The target was thymidylate kinase (dtmk-1) from Caenorhabditis elegans: MATDQKRGLLIVFEGLDRSGKSTQAKRLVESINKKSTESGDASSSPSAVLQAFPDRSSSIGKLIDQYLRKEIDMDEHALHLLFSADRFSKNQMIRDNIAKGIDVICDRYCYSGVAYSLAKGLPEQWVRSSDVGLPKPDAVLFFDVSPEVAAQRGGFGEERLETATIQQKVAAVMPTLRDDAYWKTVNADGDLDSVEKNVFRIYENLDREKPFESLEKI

The starting binder was an antibody Fv: VH: QITLKESGPTLVKPTQTLTLTCTVSGFTLSSYGVHWIRQPPGKALEWLGVIYSGGSTDYNAAFMSRLTITKDNSKNQVVLTMNNMDPVDTATYYCARKGYYGWGSYFDYWGQGTLVTVSS VL: DIQMTQSPSSLSASVGDRVTITCKASQDIYDYVAWYQQKPGKAPKLLIYDASNLETGVPDRFSGSGYGTDFTFTISSLQPEDIATYFCQQYDNYPLTFGQGTKLEIK

Here is the predicted structure of the unmutated complex.
């Protein structure tokens, strides 16, 4: 299908729990869509969409949600593969939106999947292989928050992966996944409004001169 | 004590290939990309290219036909290879590290630089 | 390529003077400008990034401002140790480009 629009961007938000990243992902999508409306674009289609992983509303995501809420147990290898399957279940939706010029803002992606499974001690090569073939993000915004600030932001340990022990292990793994060709580090210790301004500034400066065929795979 | 240090020949003949090594300490090449920048005598700095922490590269189009940047994470080394040297390539060559926060490539740490003279 | 035009090319000032150096970009680069100090025979040192953010450990007599195409670097009260060449760099788009520098001398 030929289009006059440049493709949309795949932008991934990663970070520890209570980094503010989910709030910032929602705010970014809202800001993009608000500015599109203000510029006189009367299209019924949004300019950006939010996709959280796990997608707790999908069939796969509901099973993951039961695990996270401590309603079921499952093997850690099975769980890892379910998180990966959840991402692949959205693969075509992501590609279709990008082809239409719609930005996709992901709240978590394969980097969370890898980091949590490595933190649990699963074999690294096996853990990294399951997401091969997903679309590569144009940018990963990594929300770097101090443990002290993260601890102040809410209840602790309500879901299965929210313990201090797991979060410490994830914090040690996450930097090993960084690639500064497309990872951008956000200082997330500031107030939500100042972080929002920085996030939007990073978004505005992302390169949009990419042809559709340049969307790479992991 | 983050450091970068350039090493290699200081004299190269025209048409020869220049190979420079940047050795880093105090940070890992798996976490930070490294850029090469040169400064001809009395002239502005010129950006040559980058190798990112994940191993991909970008080059200045003006040099990309004769420029290769590679690295060995285990040795903490980044290598610049530049073919077909010409006297106009005489410059001080620097390696530098991108700052941690934000968008874009500004450089928080630089090597001391090495002067490369290209002459017969 | 984005051209960075820096002025003046050289400057003499007295200790305690306010010093101002400018860079103009050939296109809108938002605030993606850094300023460096380079002393003779030494590597550049980062002073300011994102047009106005002071790098850790840099004295607060150094400041920067600007957005879009016009950028200003200021030393509020010149000190003897500030003798150097100062230059700007844009990082909005590749290739990364630098101003030609301003050589600052003390009278």
């Amino acid at each position: 299908m030929a289009t006059d629009q440049k493709r949309g961007l795949l932008i991934v938000f990663e970070g520890l729990d209570r980094s503010g990243k989910s709030t910032q992902a929602k705010r970014l999508v809202e800001s993009i869509n608000k500015k599109s409306t203000e510029s006189g674009d009367a299209s019924s289609s949004p300019s950006a969409v939010l996709q959280a992983f796990p997608d707790r509303s999908s069939s796969i995501g509901k099973l993951i949600d039961q695990y996270l809420r401590k309603e079921i147990d499952m093997d850690e290898h099975a769980l890892h593969l379910l998180f990966s399957a959840d991402r692949f279940s959205k693969n075509q939706m992501i590609r279709d939106n990008i082809a239409k010029g719609i930005d996709v803002i992901c709240d978590r992606y394969c980097y969370s999947g890898v980091a949590y499974s490595l933190a649990k001690g699963l074999p690294e090569q096996w853990v990294r292989s399951s997401d091969v073939g997903l679309p590569k993000p144009d940018a990963v915004l990594f929300f770097d928050v101090s443990p002290e600030v993260a601890a102040q932001r809410g209840g602790f340990g309500e879901e299965r992966l929210e313990t201090a022990t797991i979060q410490q292990k994830v914090a040690a793994v996450m930097p090993t996944l960084r690639d500064d060709a497309y990872w951008k580090t956000v200082n997330a210790d500031g107030d939500l409004d100042s972080v929002e301004k920085n996030v939007f500034r990073i978004y505005e400066n992302l390169d949009r001169e990419k042809p559709f065929e340049s969307l790479e795979k992991i | 004590q983050i450091t970068l240090k350039e090493s290699g020949p200081t004299l190269v003949k025209p048409t020869q290939t220049l190979t420079l090594t940047c050795t880093v300490s105090g940070f890992t090449l798996s976490s930070y990309g490294v850029h090469w920048i040169r400064q001809p005598p009395g002239k502005a700095l010129e950006w040559l290219g980058v190798i990112y922490s994940g191993g991909s590269t970008d080059y200045n189009a003006a040099f990309m036909s004769r420029l290769t940047i590679t690295k060995d994470n285990s040795k903490n080394q980044v290598v610049l290879t530049m073919n077909n040297m010409d006297p106009v390539d005489t410059a001080t060559y620097y390696c530098a590290r991108k700052g941690y926060y934000g968008w874009g490539s500004y450089f928080d740490y630089w090597g001391q630089g090495t002067l490369v003279t290209v002459s017969s | 390529d984005i051209q960075m035009t820096q002025s003046p090319s050289s400057l003499s000032a007295s200790v305690g003077d306010r010093v101002t150096i400018t860079c103009k970009a050939s296109q809108d680069i938002y605030d993606y400008v850094a300023w460096y100090q380079q002393k003779p025979g030494k590597a550049p040192k980062l002073l300011i990034y994102d047009a106005s953010n002071l790098e850790t450990g840099v004295p607060d007599r150094f400041s920067g401002s600007g957005y879009g195409t016009d950028f200003t670097f200021t030393i509020s009260s010149l000190q003897p140790e500030d003798i150097a060449t100062y230059f700007c760099q844009q990082y909005d788009n590749y290739p990364l480009t630098f101003g030609q520098g301003t050589k600052l001398e003390i009278k």

Heavy-chain (HC) and light-chain (LC) residues are numbered sequentially along each chain. All structures and effects were obtained by computation, and none by experiment.

The site on the kinase comprised a loop from Arg178 to Ala181, a strand from Lys184 to Asn187 with Asp144 nearby, and a helix bearing Arg201, Ile202 and Asn205. HC Ser31, Gly33, Ser53 and Gly54 hydrogen-bonded to the loop, largely through their backbones. HC Tyr100, Tyr101 and Gly102 lay along the strand, HC Trp103 packed between strand and helix, and LC Asp31 and Tyr32 met the helix at Arg201. Each mutant was built on and compared with the template, the best design up to that point.

HC Thr28→Ser + LC Asn53→Tyr was predicted to make little difference to binding. Neither position, in CDR-H1 and CDR-L2 respectively, held a steady contact with the target before or after, so the added aromatic ring found no lasting partner. The template was retained.

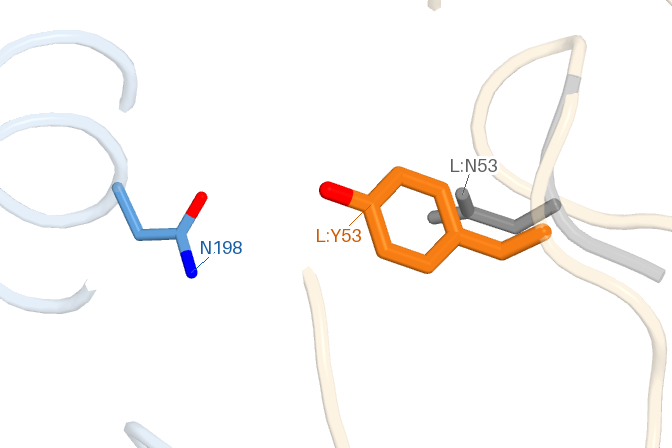
LC Asn53→Tyr is shown with target Asn198, the old side chain in gray, the new one in orange and the target in blue. Here and below, any dashes link polar atoms that lie close in one sampled model; the text counts only contacts that most of the models share.

Upon HC Thr28→Ser + LC Leu96→Phe, the complex was expected to form about as readily as before. Phenylalanine put a larger hydrophobic group into CDR-L3, but like leucine it did not engage the kinase, and neither did HC Ser28. The pair was not adopted.

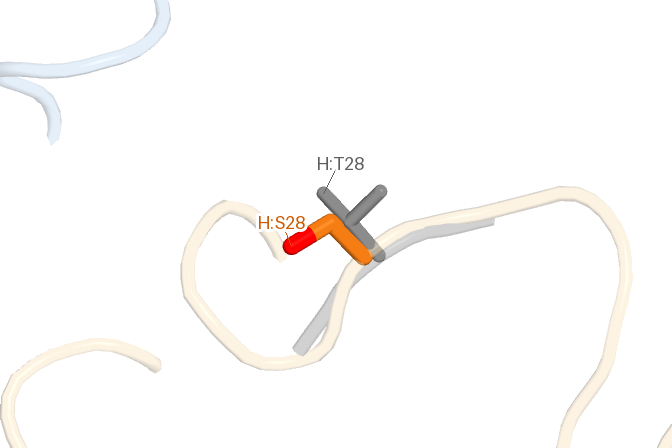
HC Thr28→Ser is shown, with no target residue near enough to draw.

The computed effect of HC Ser53→Ala + LC Tyr32→Gln on binding was a reduction. In CDR-H2, the serine hydroxyl had bonded to the backbone of target Arg178 and Asp180. Alanine kept the main-chain bond to Asp180 and rested against Asp179, but had no hydroxyl to offer. In CDR-L1, the tyrosine had covered target Arg201 and Asn205 and bonded to the Arg201 backbone, whereas glutamine made no lasting contact. New contacts elsewhere, including HC Tyr32 against target Arg178, apparently did not compensate. Either replacement could have been responsible, and both were discarded.

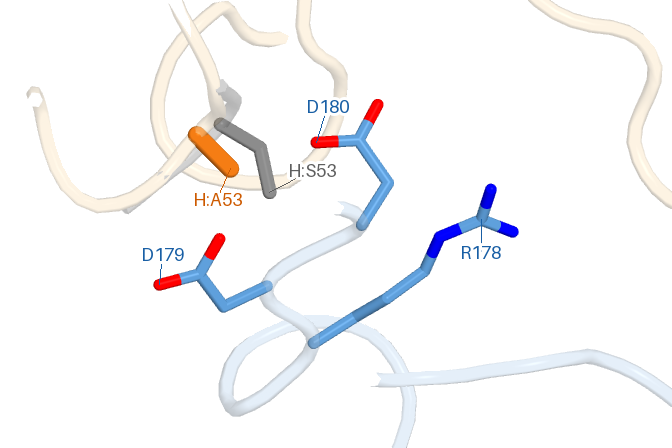
HC Ser53→Ala is shown with target Arg178, Asp179 and Asp180.

HC Thr28→Ser + LC Thr56→Arg was modelled as a probable impairment. Neither the serine nor the new CDR-L2 arginine engaged the target. HC Tyr100 exchanged its packing on target Arg178 for packing on Asp144 and a backbone bond to Thr185, a shift that did not clearly account for the result. The template stood.

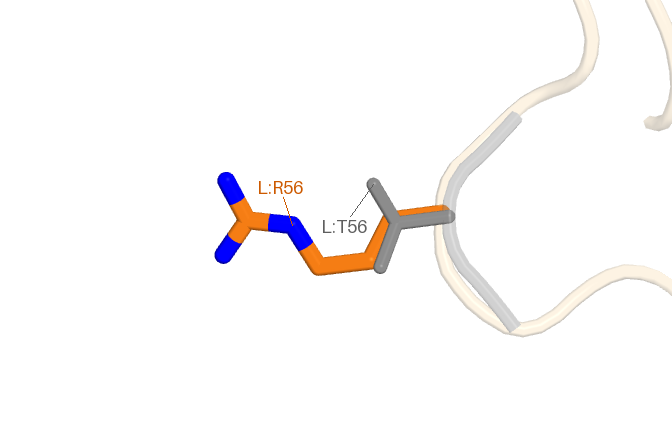
LC Thr56→Arg is shown with the old binder laid onto the new pose and no target residue in drawing range.

With HC Thr28→Ser + LC Leu96→Trp, the complex was predicted to form more readily. Direct contacts gave no explanation, since neither position had a steady one. However, this mutant differed from the earlier phenylalanine mutant only at LC 96, which pointed to the tryptophan. This position usually lies where the two variable domains meet, and the large indole may have supported the binding loops from beneath. The mutant became the template, carrying both replacements forward.

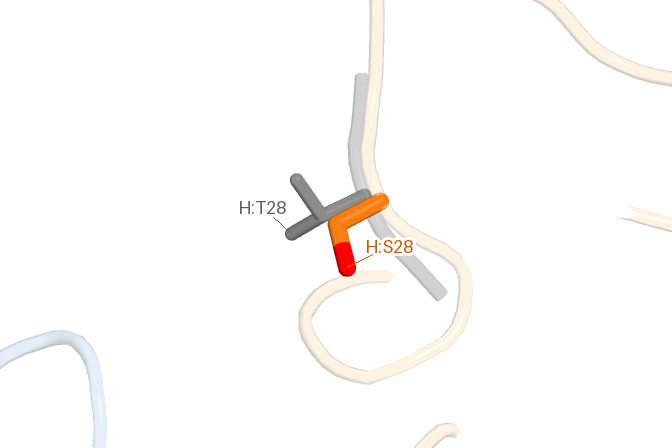
HC Thr28→Ser is shown, with the target too distant to appear.

Judged against this template, the predicted effect of HC Tyr106→His + LC Trp96→Leu was probably a reduction in binding. Neither position contacted the target in either form, but HC Tyr101 lost its packing on target Val186, and HC Lys98 came close to the like charge of target Arg178. These changes suggested a disturbed CDR-H3, whether from the histidine within that loop or from removal of the tryptophan. Neither replacement was kept.

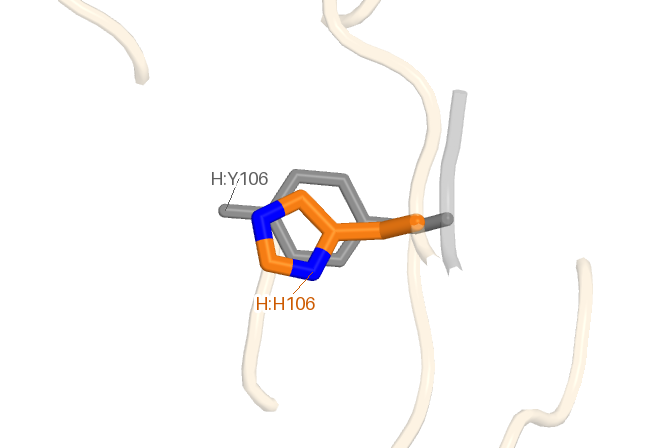
HC Tyr106→His is shown, with no target residue close enough to include.

HC Tyr106→Pro + LC Trp96→Leu was computed to be a severe impairment. The binder could not be placed reliably on the kinase, so no contacts could be assigned. Only proline in place of histidine distinguished this mutant from the preceding one. Proline restricts the backbone and lacks an amide hydrogen, and it may have denied CDR-H3 the shape that fitted the site. The mutant was set aside.

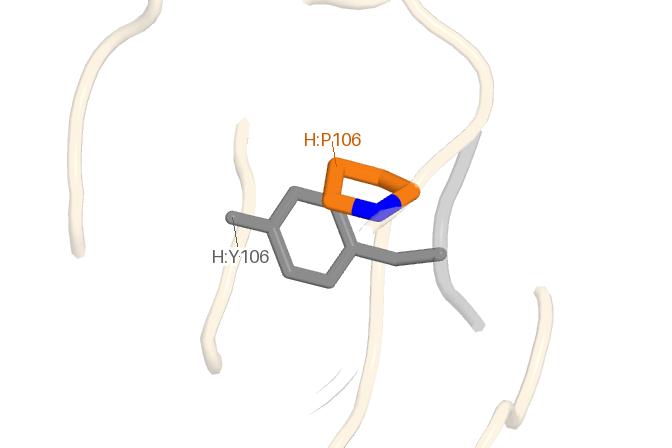
HC Tyr106→Pro is shown, with no target residue in drawing range.

Upon LC Asp50→Tyr + LC Trp96→Leu, the complex was expected to form far less readily. Position 50, in CDR-L2, made no steady target contact as either residue, nor did position 96. Yet HC Tyr101 lost its hydrogen bond to target Asp144 and its packing on Asp144 and Val186. A bulky ring in place of a small carboxylate may have displaced CDR-H3, although its effect could not be separated from the loss of the tryptophan. The template was unchanged.

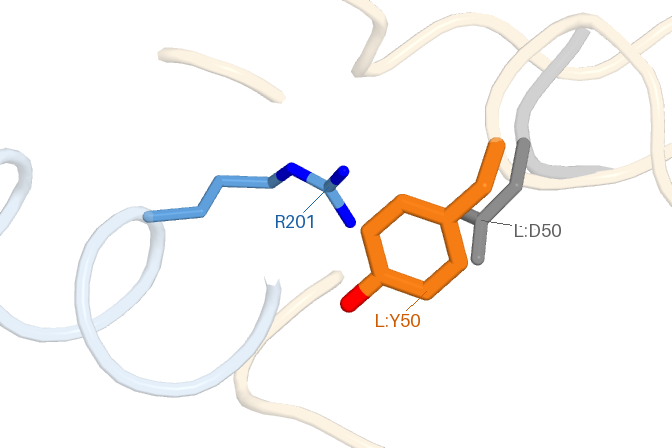
LC Asp50→Tyr is shown with target Arg201.

The modelled effect of HC Ser31→Thr + HC His35→Asn + HC Ser105→Asp on binding was a large improvement. Threonine preserved the CDR-H1 backbone bond to target Arg178 and added a hydrogen bond to the backbone of Pro175. HC Asn35 and Asp105, like their predecessors, had no steady target contact. Even so, CDR-H3 adjusted: HC Lys98 packed against target Asp180 and bonded to its backbone, while HC Tyr100 took over the bond to target Asp144 from HC Tyr101. A lysine suited the acidic target loop, and the replacements may have helped to position it. No single one could be credited, and all three entered the template.

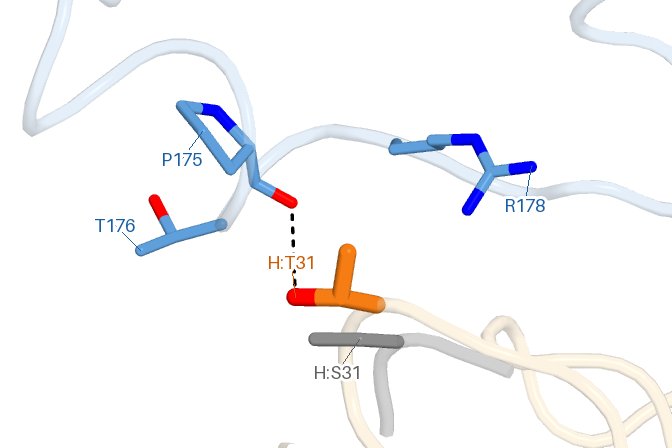
HC Ser31→Thr is shown with target Pro175, Thr176 and Arg178.

HC Thr31→Ser + LC Tyr91→His + LC Asp92→Asn was predicted to improve binding. Serine gave up the bond to target Pro175, suggesting that it was dispensable. In CDR-L3, position 92 traded a salt bridge with target Arg208 for a hydrogen bond to Asn205, and position 91 remained out of contact. LC Tyr30 and the framework residue LC Tyr67 now lay against target Arg201, whose flat, charged guanidinium group is a good partner for aromatic rings. Meanwhile HC Lys98 lost its bond to the target backbone, and the bond to target Asp144 returned to HC Tyr101. Fuller coverage of the helix plausibly outweighed the losses, and this mutant became the template.

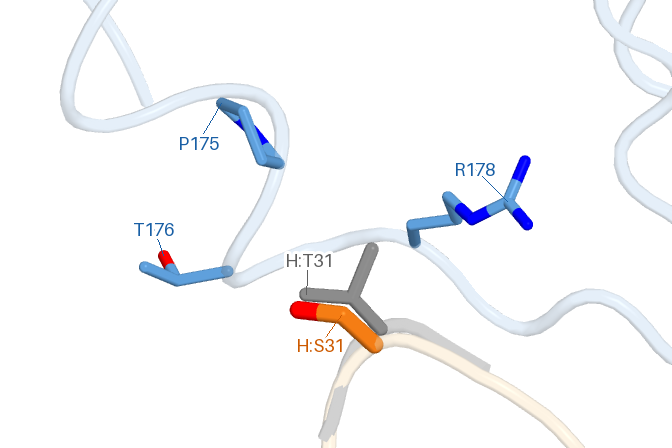
HC Thr31→Ser is shown with target Pro175, Thr176 and Arg178.

After HC Asp58→Lys + LC Asn93→Ser, the complex was computed to form about as readily. Neither position, in CDR-H2 and CDR-L3 respectively, engaged the kinase before or after, which may be why even a charge reversal was tolerated. The template was kept.

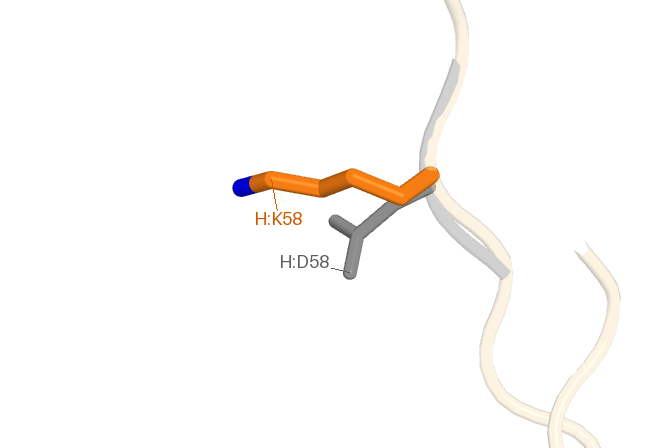
HC Asp58→Lys is shown, with no target residue near enough to draw.

The expected effect of LC Ser52→Asp + LC Asn92→Asp on binding was neutral. Position 52 stayed out of contact, and aspartate at 92 maintained the hydrogen bond to target Asn205. Both an amide and a carboxylate can accept such a bond, so charge appeared to matter little here. Neither replacement was carried forward.

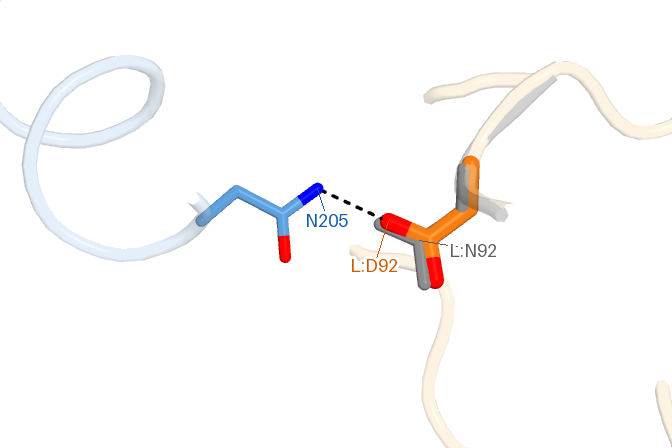
LC Asn92→Asp is shown with target Asn205.

HC Asp58→Arg + LC Asn93→Lys was modelled as leaving binding much the same. Neither long, basic side chain found a partner on the target. LC Tyr67 ceased to pack against target Arg201 at no evident cost, suggesting that this contact was a minor one. The template again stood.

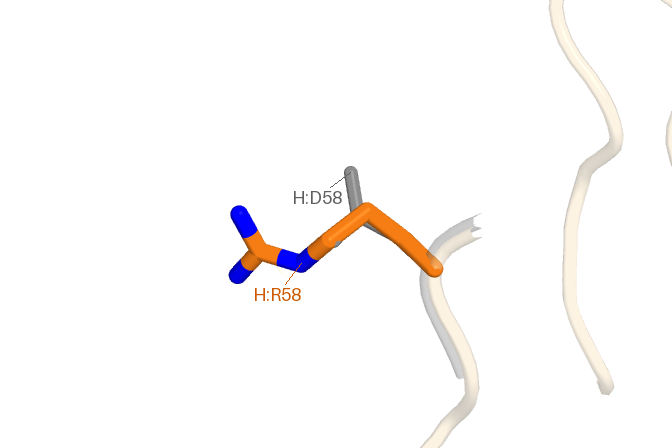
HC Asp58→Arg is shown, with the target too distant to appear.

Upon HC Asp58→Asn + LC Gln89→Leu + LC Asn93→Ser, the complex was predicted to form about as readily as with the template. None of these positions contacted the target steadily. HC Tyr100 gained packing and a hydrogen bond with target Asp144, but no net benefit followed, and the mutant was not adopted.

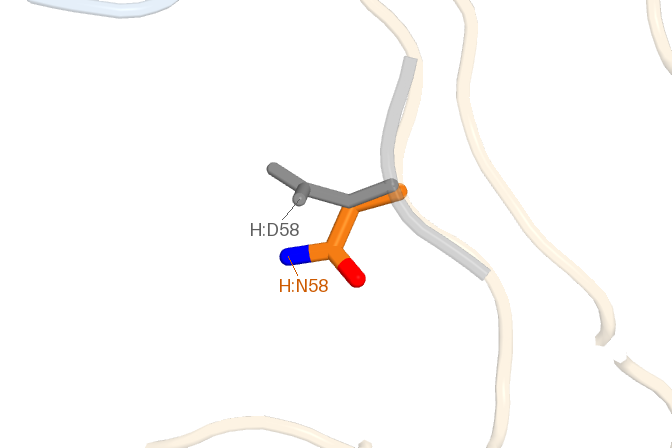
HC Asp58→Asn is shown, with no target residue in drawing range.

The computed effect of HC Asp58→Asn + HC Gly102→Asn on binding was neutral. Position 58 remained out of contact. Asparagine at 102 preserved the backbone-to-backbone bond with target Thr185 and added a side-chain bond to Asn198, while HC Tyr100 replaced HC Tyr101 in bonding to target Asp144. The added bond may only have repaid the cost of taking polar groups out of water. The template was retained.

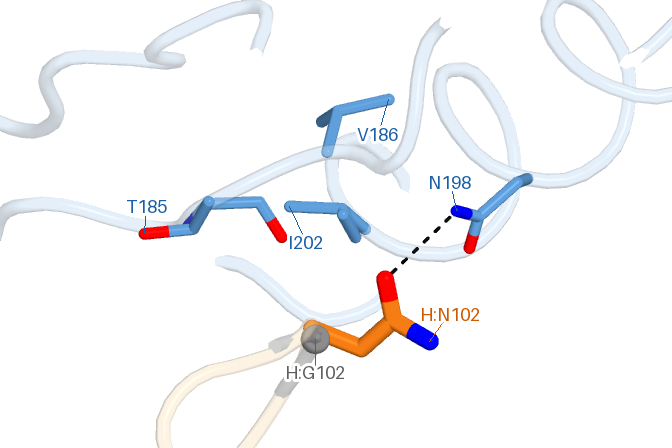
HC Gly102→Asn is shown with target Thr185, Val186, Asn198 and Ile202.

The best design therefore carried HC Thr28→Ser + HC His35→Asn + HC Ser105→Asp + LC Tyr91→His + LC Asp92→Asn + LC Leu96→Trp. Its interface was modelled with confidence, and it was predicted to bind far better than the starting Fv.

Its sequence was: VH: QITLKESGPTLVKPTQTLTLTCTVSGFSLSSYGVNWIRQPPGKALEWLGVIYSGGSTDYNAAFMSRLTITKDNSKNQVVLTMNNMDPVDTATYYCARKGYYGWGDYFDYWGQGTLVTVSS VL: DIQMTQSPSSLSASVGDRVTITCKASQDIYDYVAWYQQKPGKAPKLLIYDASNLETGVPDRFSGSGYGTDFTFTISSLQPEDIATYFCQQHNNYPWTFGQGTKLEIK

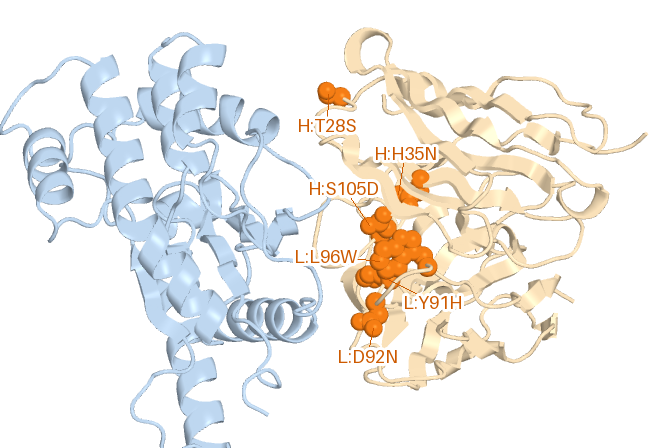
The whole final complex is shown with the target in pale blue, the binder in pale orange and the side chains that differ from the start as orange spheres.

Overall, the predictions favored a binder that engaged loop, strand and helix together. The target's acidic loop was matched by small hydrogen-bonding residues at HC 31, 33, 53 and 54, with HC Tyr52 and Lys98 against Asp180. The strand was covered by tyrosines at HC 100 and 101, either able to bond to target Asp144, and paired with the backbone of HC 102, as glycine or asparagine. The helix was met by the large aromatic HC Trp103, by LC Asp31 and Tyr30 at target Arg201, and by asparagine or aspartate at LC 92 for target Asn205. Many of these residues were never varied, so their importance was inferred from contacts alone.

Behind the interface, the predictions favored tryptophan at LC 96 and the combinations that brought in HC Asn35, HC Asp105 and LC His91, while changes at HC 58 and LC 93 offered no evident gain. They argued against proline at HC 106, against tyrosine at LC 50 together with loss of LC Trp96, and against removing the HC Ser53 hydroxyl together with the LC Tyr32 ring.